# Mutations in a nanobody designed against a DUF4256 domain-containing protein

Target, a DUF4256 domain-containing protein: MTNSELMGILKKRFEENMHRHNGLEWAKVQARLEDRAEKLSSLNEMERTGGEPDVVAWDEATGEYIFYDCSAETPLGRRNSCYDGKGQEERNKKGIFPQGNAVDMAAAMGIELLTEEQYRELQKLGNFDLKTSSWLKTPSDIRKLGGAIFADRRYGQVFIYHNSAPSFYSSRAFRGSLRV

Starting nanobody, numbered sequentially: EVQLVESGGGLVQPGGSLTLSCAASGFTLDIFGAAWYRQAPGKKRELVAGIDVTGSTYYMDSVKGRFTISRDNAKNSVYLQMNSLRAEDTAVYYCATNDGDRTGDSEDGDAFDLWGQGTLVTVSS

In silico complex, binder last:
Amino acid sequence: MTNSELMGILKKRFEENMHRHNGLEWAKVQARLEDRAEKLSSLNEMERTGGEPDVVAWDEATGEYIFYDCSAETPLGRRNSCYDGKGQEERNKKGIFPQGNAVDMAAAMGIELLTEEQYRELQKLGNFDLKTSSWLKTPSDIRKLGGAIFADRRYGQVFIYHNSAPSFYSSRAFRGSLRV
Amino acid sequence: EVQLVESGGGLVQPGGSLTLSCAASGFTLDIFGAAWYRQAPGKKRELVAGIDVTGSTYYMDSVKGRFTISRDNAKNSVYLQMNSLRAEDTAVYYCATNDGDRTGDSEDGDAFDLWGQGTLVTVSS
Repeated sequence: MTNSELMGILKKRFEENMHRHNGLEWAKVQARLEDRAEKLSSLNEMERTGGEPDVVAWDEATGEYIFYDCSAETPLGRRNSCYDGKGQEERNKKGIFPQGNAVDMAAAMGIELLTEEQYRELQKLGNFDLKTSSWLKTPSDIRKLGGAIFADRRYGQVFIYHNSAPSFYSSRAFRGSLRV
Repeated sequence: EVQLVESGGGLVQPGGSLTLSCAASGFTLDIFGAAWYRQAPGKKRELVAGIDVTGSTYYMDSVKGRFTISRDNAKNSVYLQMNSLRAEDTAVYYCATNDGDRTGDSEDGDAFDLWGQGTLVTVSS
């Protein structure tokens, strides 16, 4: 989609979700984005894959706006992905083909997987992943033992749990962050 | 109607080539991974080649260097170029993908919910 179309979508989303934007002004966000072609490309990929990105913070220390994927459920175009390339290779060798992996997809889009802390921050802004779940950036001590972490919201609570890194599900994708 | 249709199978001599096509209708492929599987008589269906949403490809060892998977989003299609064919490549070939309207989980390791009817490839002198 064109940058003009994307900007219109982001503006509408910003204005419809003002509780996410305490202290933020759309005109300033838009001005920052107009100078950042590579960041607009990343936002376009986030939108195309069903992430519905929205700005959630200004980092005073770095001078950056922070976008999270704010779709109500885990992004549709990123589902059936295992955690990373090593996990995908393990599945492929057993004759099983996930449609992607979260780490490489995020890298190709120019975004970062949400950490547990960022996911909990997102969940303060709304009720996300009520029927689906999202891979989180997995600490290396868990990953080296074969695992990966994911999160969801059930019974009004945020849960962080685990699967093996090669696992994948039709109700599992990932959410990312982008600094602009 | 949502479907995949394979074509391009047939009888070919050893060392020959075929191009299999998989056309999607009723949905758009561009945000999904796709794969080719094959099943010889009396054998389990096996993954031959796959292309994921990032464009990364996988090939089973016996076809690596001989087969190439590709996609053409403008034609809503996935292809398998098969070169240097051998008798052991004789099988029914299936393409598989997701259609974006998934209703279940693949906890038993089945990644795809939409499959074609298959196209027969026979490699014989």

All structures and changes in binding are computed predictions, untested by experiment.

## Step 1. D52N/F112I

Binder Asp52, in CDR2, hydrogen-bonds to target Gln88 and rests against Phe97, Gln99 and Gly100. Binder Phe112, in CDR3, also contacts target Phe97. Computed binding goes down sharply, and the starting design remains the reference. The variant cannot be placed reliably; losing either the carboxylate or the aromatic ring could be responsible.

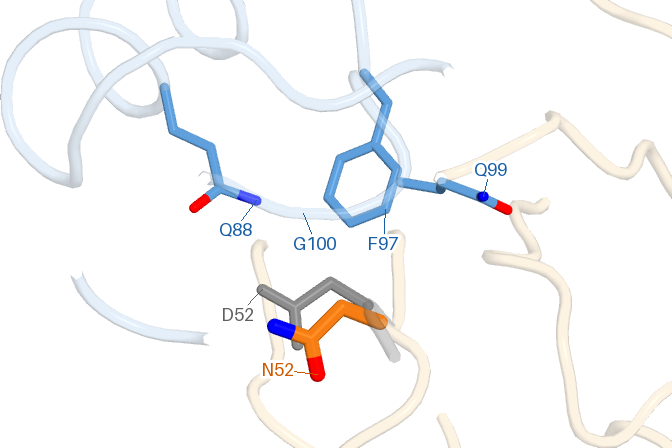
D52N overlaid on the reference pose, with the old side chain gray, the new one orange and target Gln88, Phe97, Gln99 and Gly100 blue. Dashes in these pictures mark polar contacts in a single prediction; the text follows the consensus of the predictions, so the two can differ.

## Step 2. I31L/G50R

Binder Ile31, in CDR1, lies against target Arg48, while Gly50, in CDR2, grazes target Phe97. The calculation strongly disfavors the pair. No dependable pose emerges. A long, charged arginine may fit poorly beside the target's phenyl ring, but its effect is not isolated.

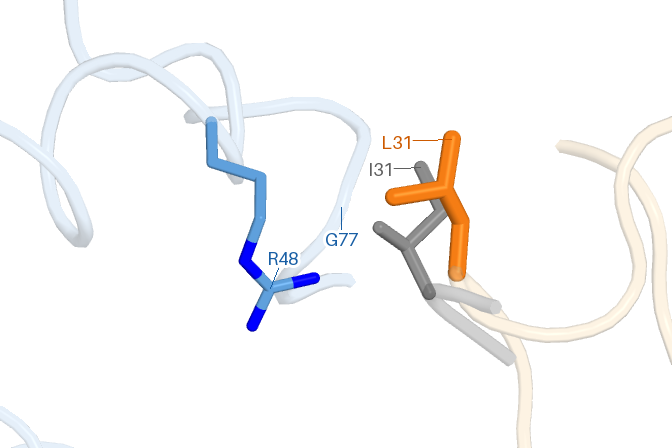
I31L overlaid on the reference pose, with target Arg48 and Gly77.

## Step 3. S56K

Binder Ser56, in CDR2, has no consistent contact with the target. The mutation gives a large predicted gain and becomes the reference. Lys56 lightly touches target Gly85, Gln88, Glu89 and Asp104. Its positive charge probably complements the acidic side chains there, even without close packing.

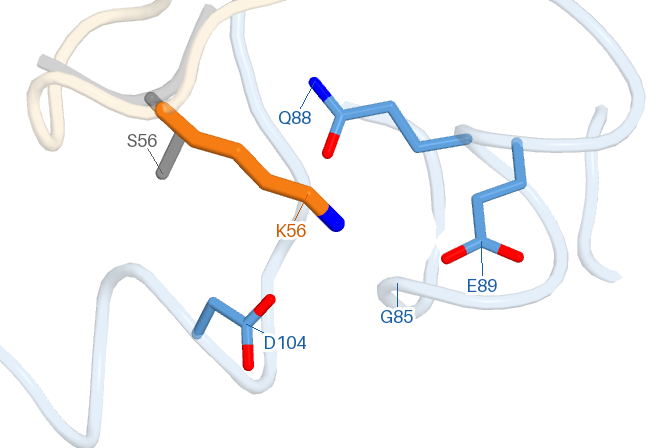
S56K with target Gly85, Gln88, Glu89 and Asp104.

## Step 4. N98D/D108P

In CDR3, Asn98 brushes target Asn80 and Gln99, and Asp108 forms a salt bridge with target Arg91. The variant is predicted to bind far more weakly and is discarded. Its placement is uncertain. Proline cannot keep the salt bridge and restricts the backbone, but N98D could also explain the loss.

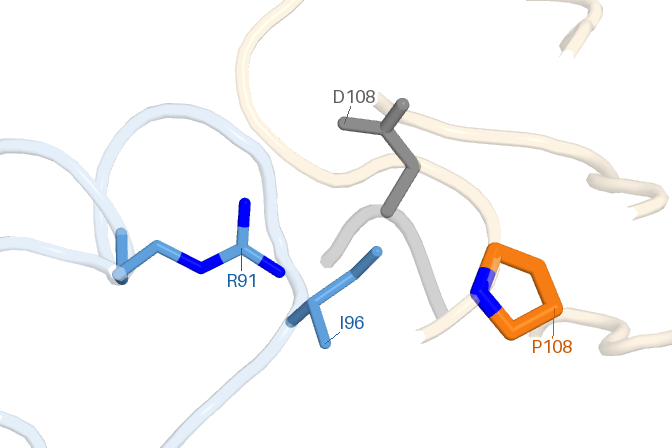
D108P with target Arg91 and Ile96.

## Step 5. G104D

Binder Gly104, in CDR3, just reaches target Ser170. Computed binding is essentially unchanged, so the reference keeps glycine. The aspartate only skims target Ser170 and Ser171, suggesting room for a side chain but little for it to engage.

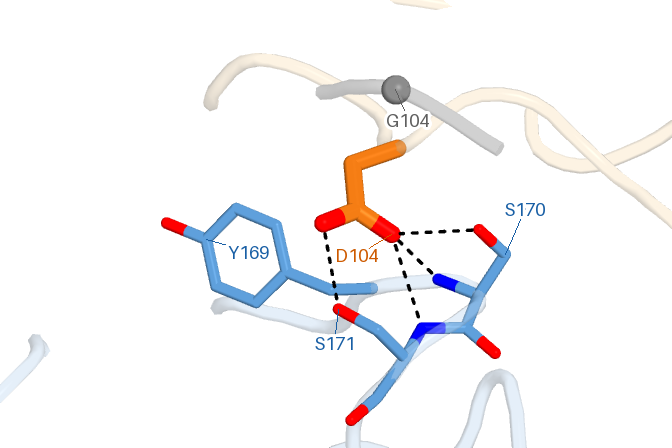
G104D with target Tyr169, Ser170 and Ser171.

## Step 6. F32I/R102F

Binder Phe32, in CDR1, grazes target Gln99, and Arg102, in CDR3, has no stable partner in the reference. The result is a large predicted loss, without a reliable pose. These sparse contacts do not explain it.

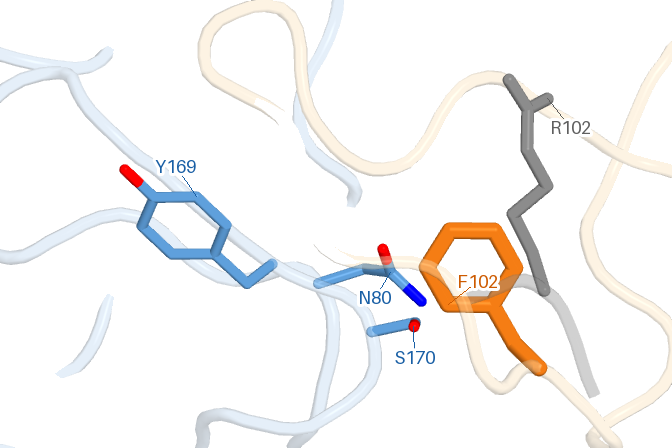
R102F overlaid on the reference pose, with target Asn80, Tyr169 and Ser170.

## Step 7. N98D

Binder Asn98, lightly touching target Asn80 and Gln99, now changes alone. Computed binding drops steeply, and no binding mode is well defined. This mutation therefore suffices for a loss like that in step 4. Since the two side chains are similar in size, the added negative charge or lost amide donor is the likely cause.

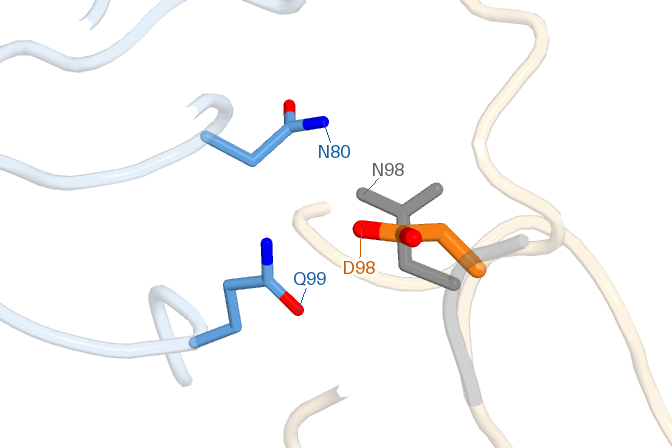
N98D overlaid on the reference pose, with target Asn80 and Gln99.

## Step 8. F32T/G33E

Both CDR1 residues meet target Gln99, Phe32 marginally and Gly33 through a backbone hydrogen bond. The pair is expected to hurt binding greatly, and the complex is poorly defined. Glutamate may crowd this close backbone approach, or the loop may need the Phe32 ring, which step 6 also removes.

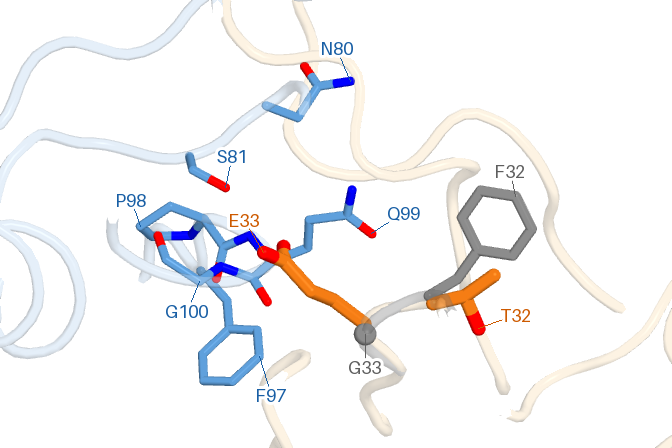
F32T/G33E overlaid on the reference pose, with target Asn80, Phe97 and Gln99.

## Step 9. I51W/V53Y

In CDR2, Ile51 brushes target Phe97. Binder Val53 shares a main-chain hydrogen bond with target Gln99 and nestles against it and Met105. Predicted binding is much weaker, with no trustworthy pose. Either bulky ring could disturb the pairing of the backbones.

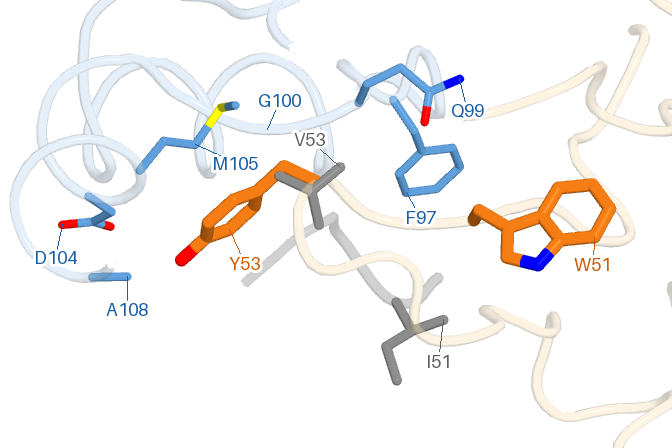
I51W/V53Y with target Phe97, Gln99 and Met105.

## Step 10. R102S/T103S

In CDR3, Arg102 lacks a persistent contact and Thr103 grazes target Ser170. The calculation finds little difference, and the reference stands. Both serines lightly touch target Ser170, and Ser102 also reaches target Asn80. The original side chains appear dispensable here.

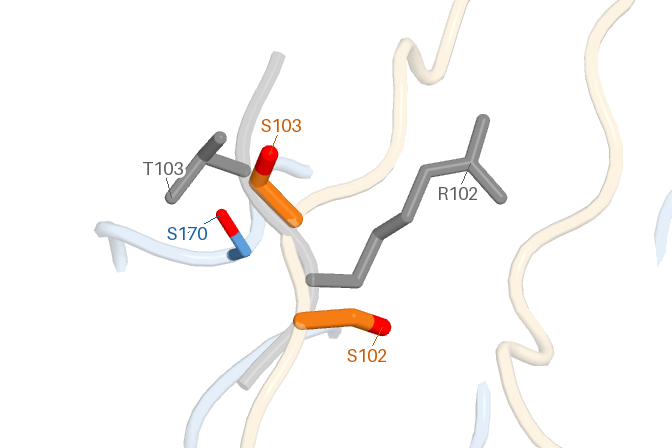
R102S/T103S with target Ser170.

## Step 11. V53Y/E107Y

Binder Val53 sits against target Gln99 and Met105, while Glu107, in CDR3, skims target Ser167 and Tyr169. The pair is strongly disfavored by the calculation and cannot be positioned with confidence. Sharing V53Y with step 9 suggests that tyrosine is too large there, although neither step isolates it.

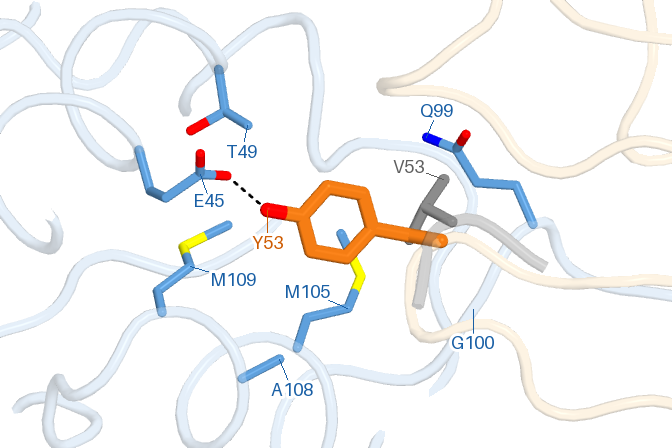
V53Y with target Gln99, Met105, Ala108 and Met109.

## Step 12. F112Y

Binder Phe112 rests against target Phe97. Adding a hydroxyl brings a predicted loss. Tyr112 keeps that contact and hydrogen-bonds to the Phe97 backbone, and binder Phe32 settles against target Gln99. However, the salt bridge from binder Asp108 to target Arg91 disappears, so accommodating the hydroxyl may cost CDR3 more than the new bond returns.

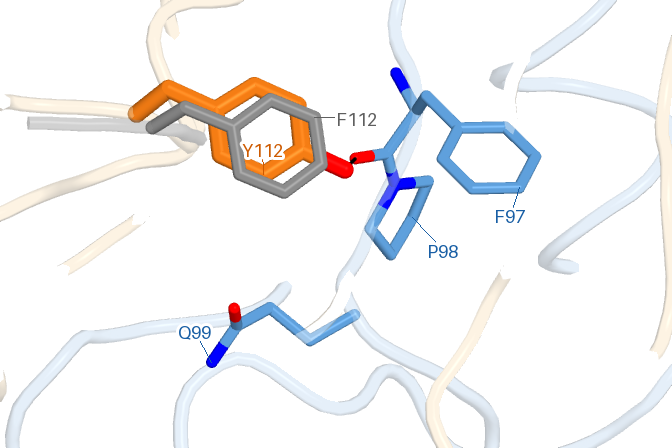
F112Y with target Phe97, Pro98 and Gln99.

## Step 13. Y58R

Binder Tyr58, in CDR2, contacts target Asn92 and Phe97 and hydrogen-bonds to the Asn92 backbone. Computed binding falls far below the reference, leaving no credible pose. Flexible, charged arginine probably cannot replace a ring that both packs and positions a hydroxyl.

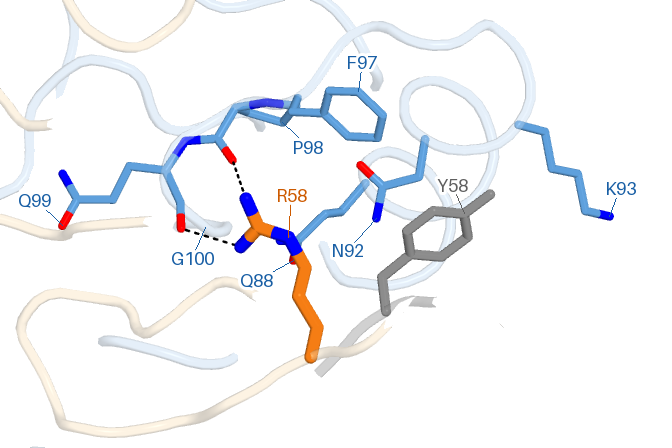
Y58R with target Gln88, Asn92, Lys93 and Phe97.

## Step 14. G50Y

Binder Gly50 makes only glancing contact with target Phe97. The variant is predicted to bind more weakly. Tyr50 lies against Phe97 and hydrogen-bonds to the target Pro98 backbone, while binder Phe32 gains packing with target Gln99. Binder Ile31 trades target Arg48 for Gly77, and binder Leu47 and Asp52 lose their packing with target Gly95 and Phe97, respectively. A large residue here seems to displace its neighbors, consistent with step 2.

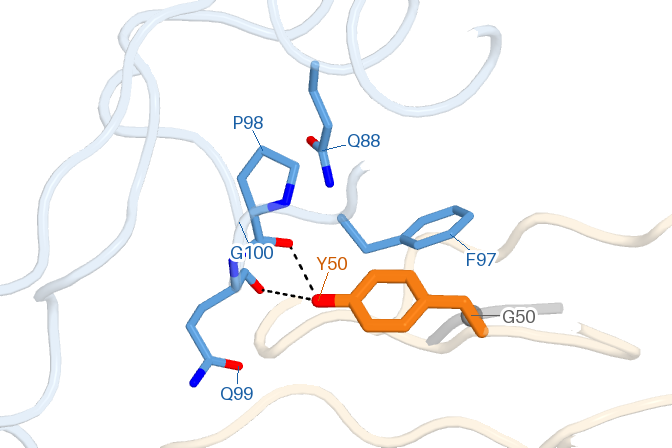
G50Y with target Gln88, Phe97, Pro98 and Gln99.

## Step 15. N98D/T103E

Binder Asn98 brushes target Asn80 and Gln99, and binder Thr103 just reaches target Ser170. Computed binding goes down, though less than with N98D alone. Asp98 hydrogen-bonds to target Asn80, while Glu103 stays in slight contact with target Ser170. Aspartate probably remains the liability despite its bond; why the loss is milder is unclear.

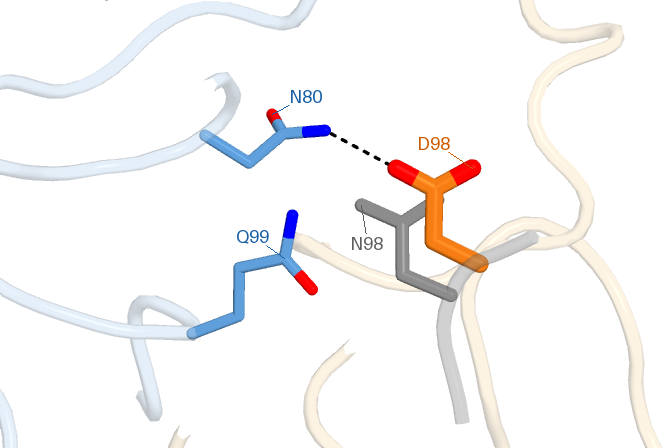
N98D with target Asn80 and Gln99.

## Step 16. G33A/T54V

The backbone of binder Gly33 hydrogen-bonds to target Gln99, and Thr54, in CDR2, contacts target Met105. The variant is predicted to bind more tightly and becomes the reference. Ala33 keeps the bond and adds packing against target Phe97 and Gln99. Val54 spans target Met105 and Ala108, while binder Ile31 loses its packing with target Arg48. Small nonpolar groups plausibly improve the fit, but neither mutation can be credited alone.

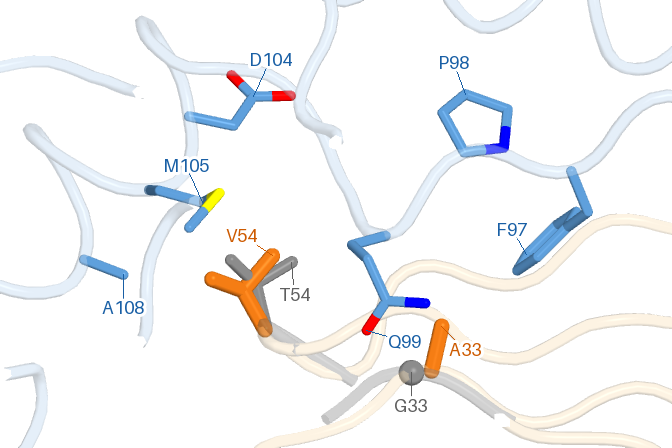
G33A/T54V with target Phe97, Gln99, Met105 and Ala108.

## The resulting design and what the predictions favor

The best design carries G33A/T54V/S56K: EVQLVESGGGLVQPGGSLTLSCAASGFTLDIFAAAWYRQAPGKKRELVAGIDVVGKTYYMDSVKGRFTISRDNAKNSVYLQMNSLRAEDTAVYYCATNDGDRTGDSEDGDAFDLWGQGTLVTVSS

It is predicted to bind far more tightly than the starting nanobody, with moderate confidence in the modelled interface.

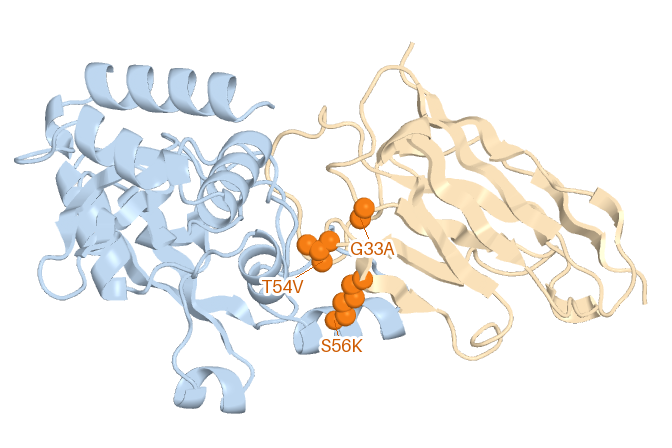
The final complex, with the target pale blue, the binder pale orange and the changed side chains as orange spheres.

The predictions favor a binder that closely surrounds the target loop bearing Phe97 and Gln99. Binder Ala33, framework Leu47, Asp52, Tyr58 and Phe112 gather around Phe97, while the backbones of Ala33 and Val53 hold Gln99. Single mutations support keeping binder Tyr58, Phe112 and the neutral amide of Asn98. Support for Asp52 and a compact Val53 comes only from contacts and paired mutations.

Along the neighboring target helix, the calculation favors lysine at binder position 56, which forms a salt bridge with target Asp104 in the final model. Nonpolar Val54, facing target Met105 and Ala108, is favored together with Ala33. In CDR3, Asp108 pairs with target Arg91, and positions 102 to 104 tolerate the small polar replacements tried.

The predictions argue against aspartate at binder position 98, bulk at 50 and probably at 53, arginine at 58 and a hydroxyl at 112. Extra hydrogen bonds near the central target loop are not expected to help when they displace existing contacts.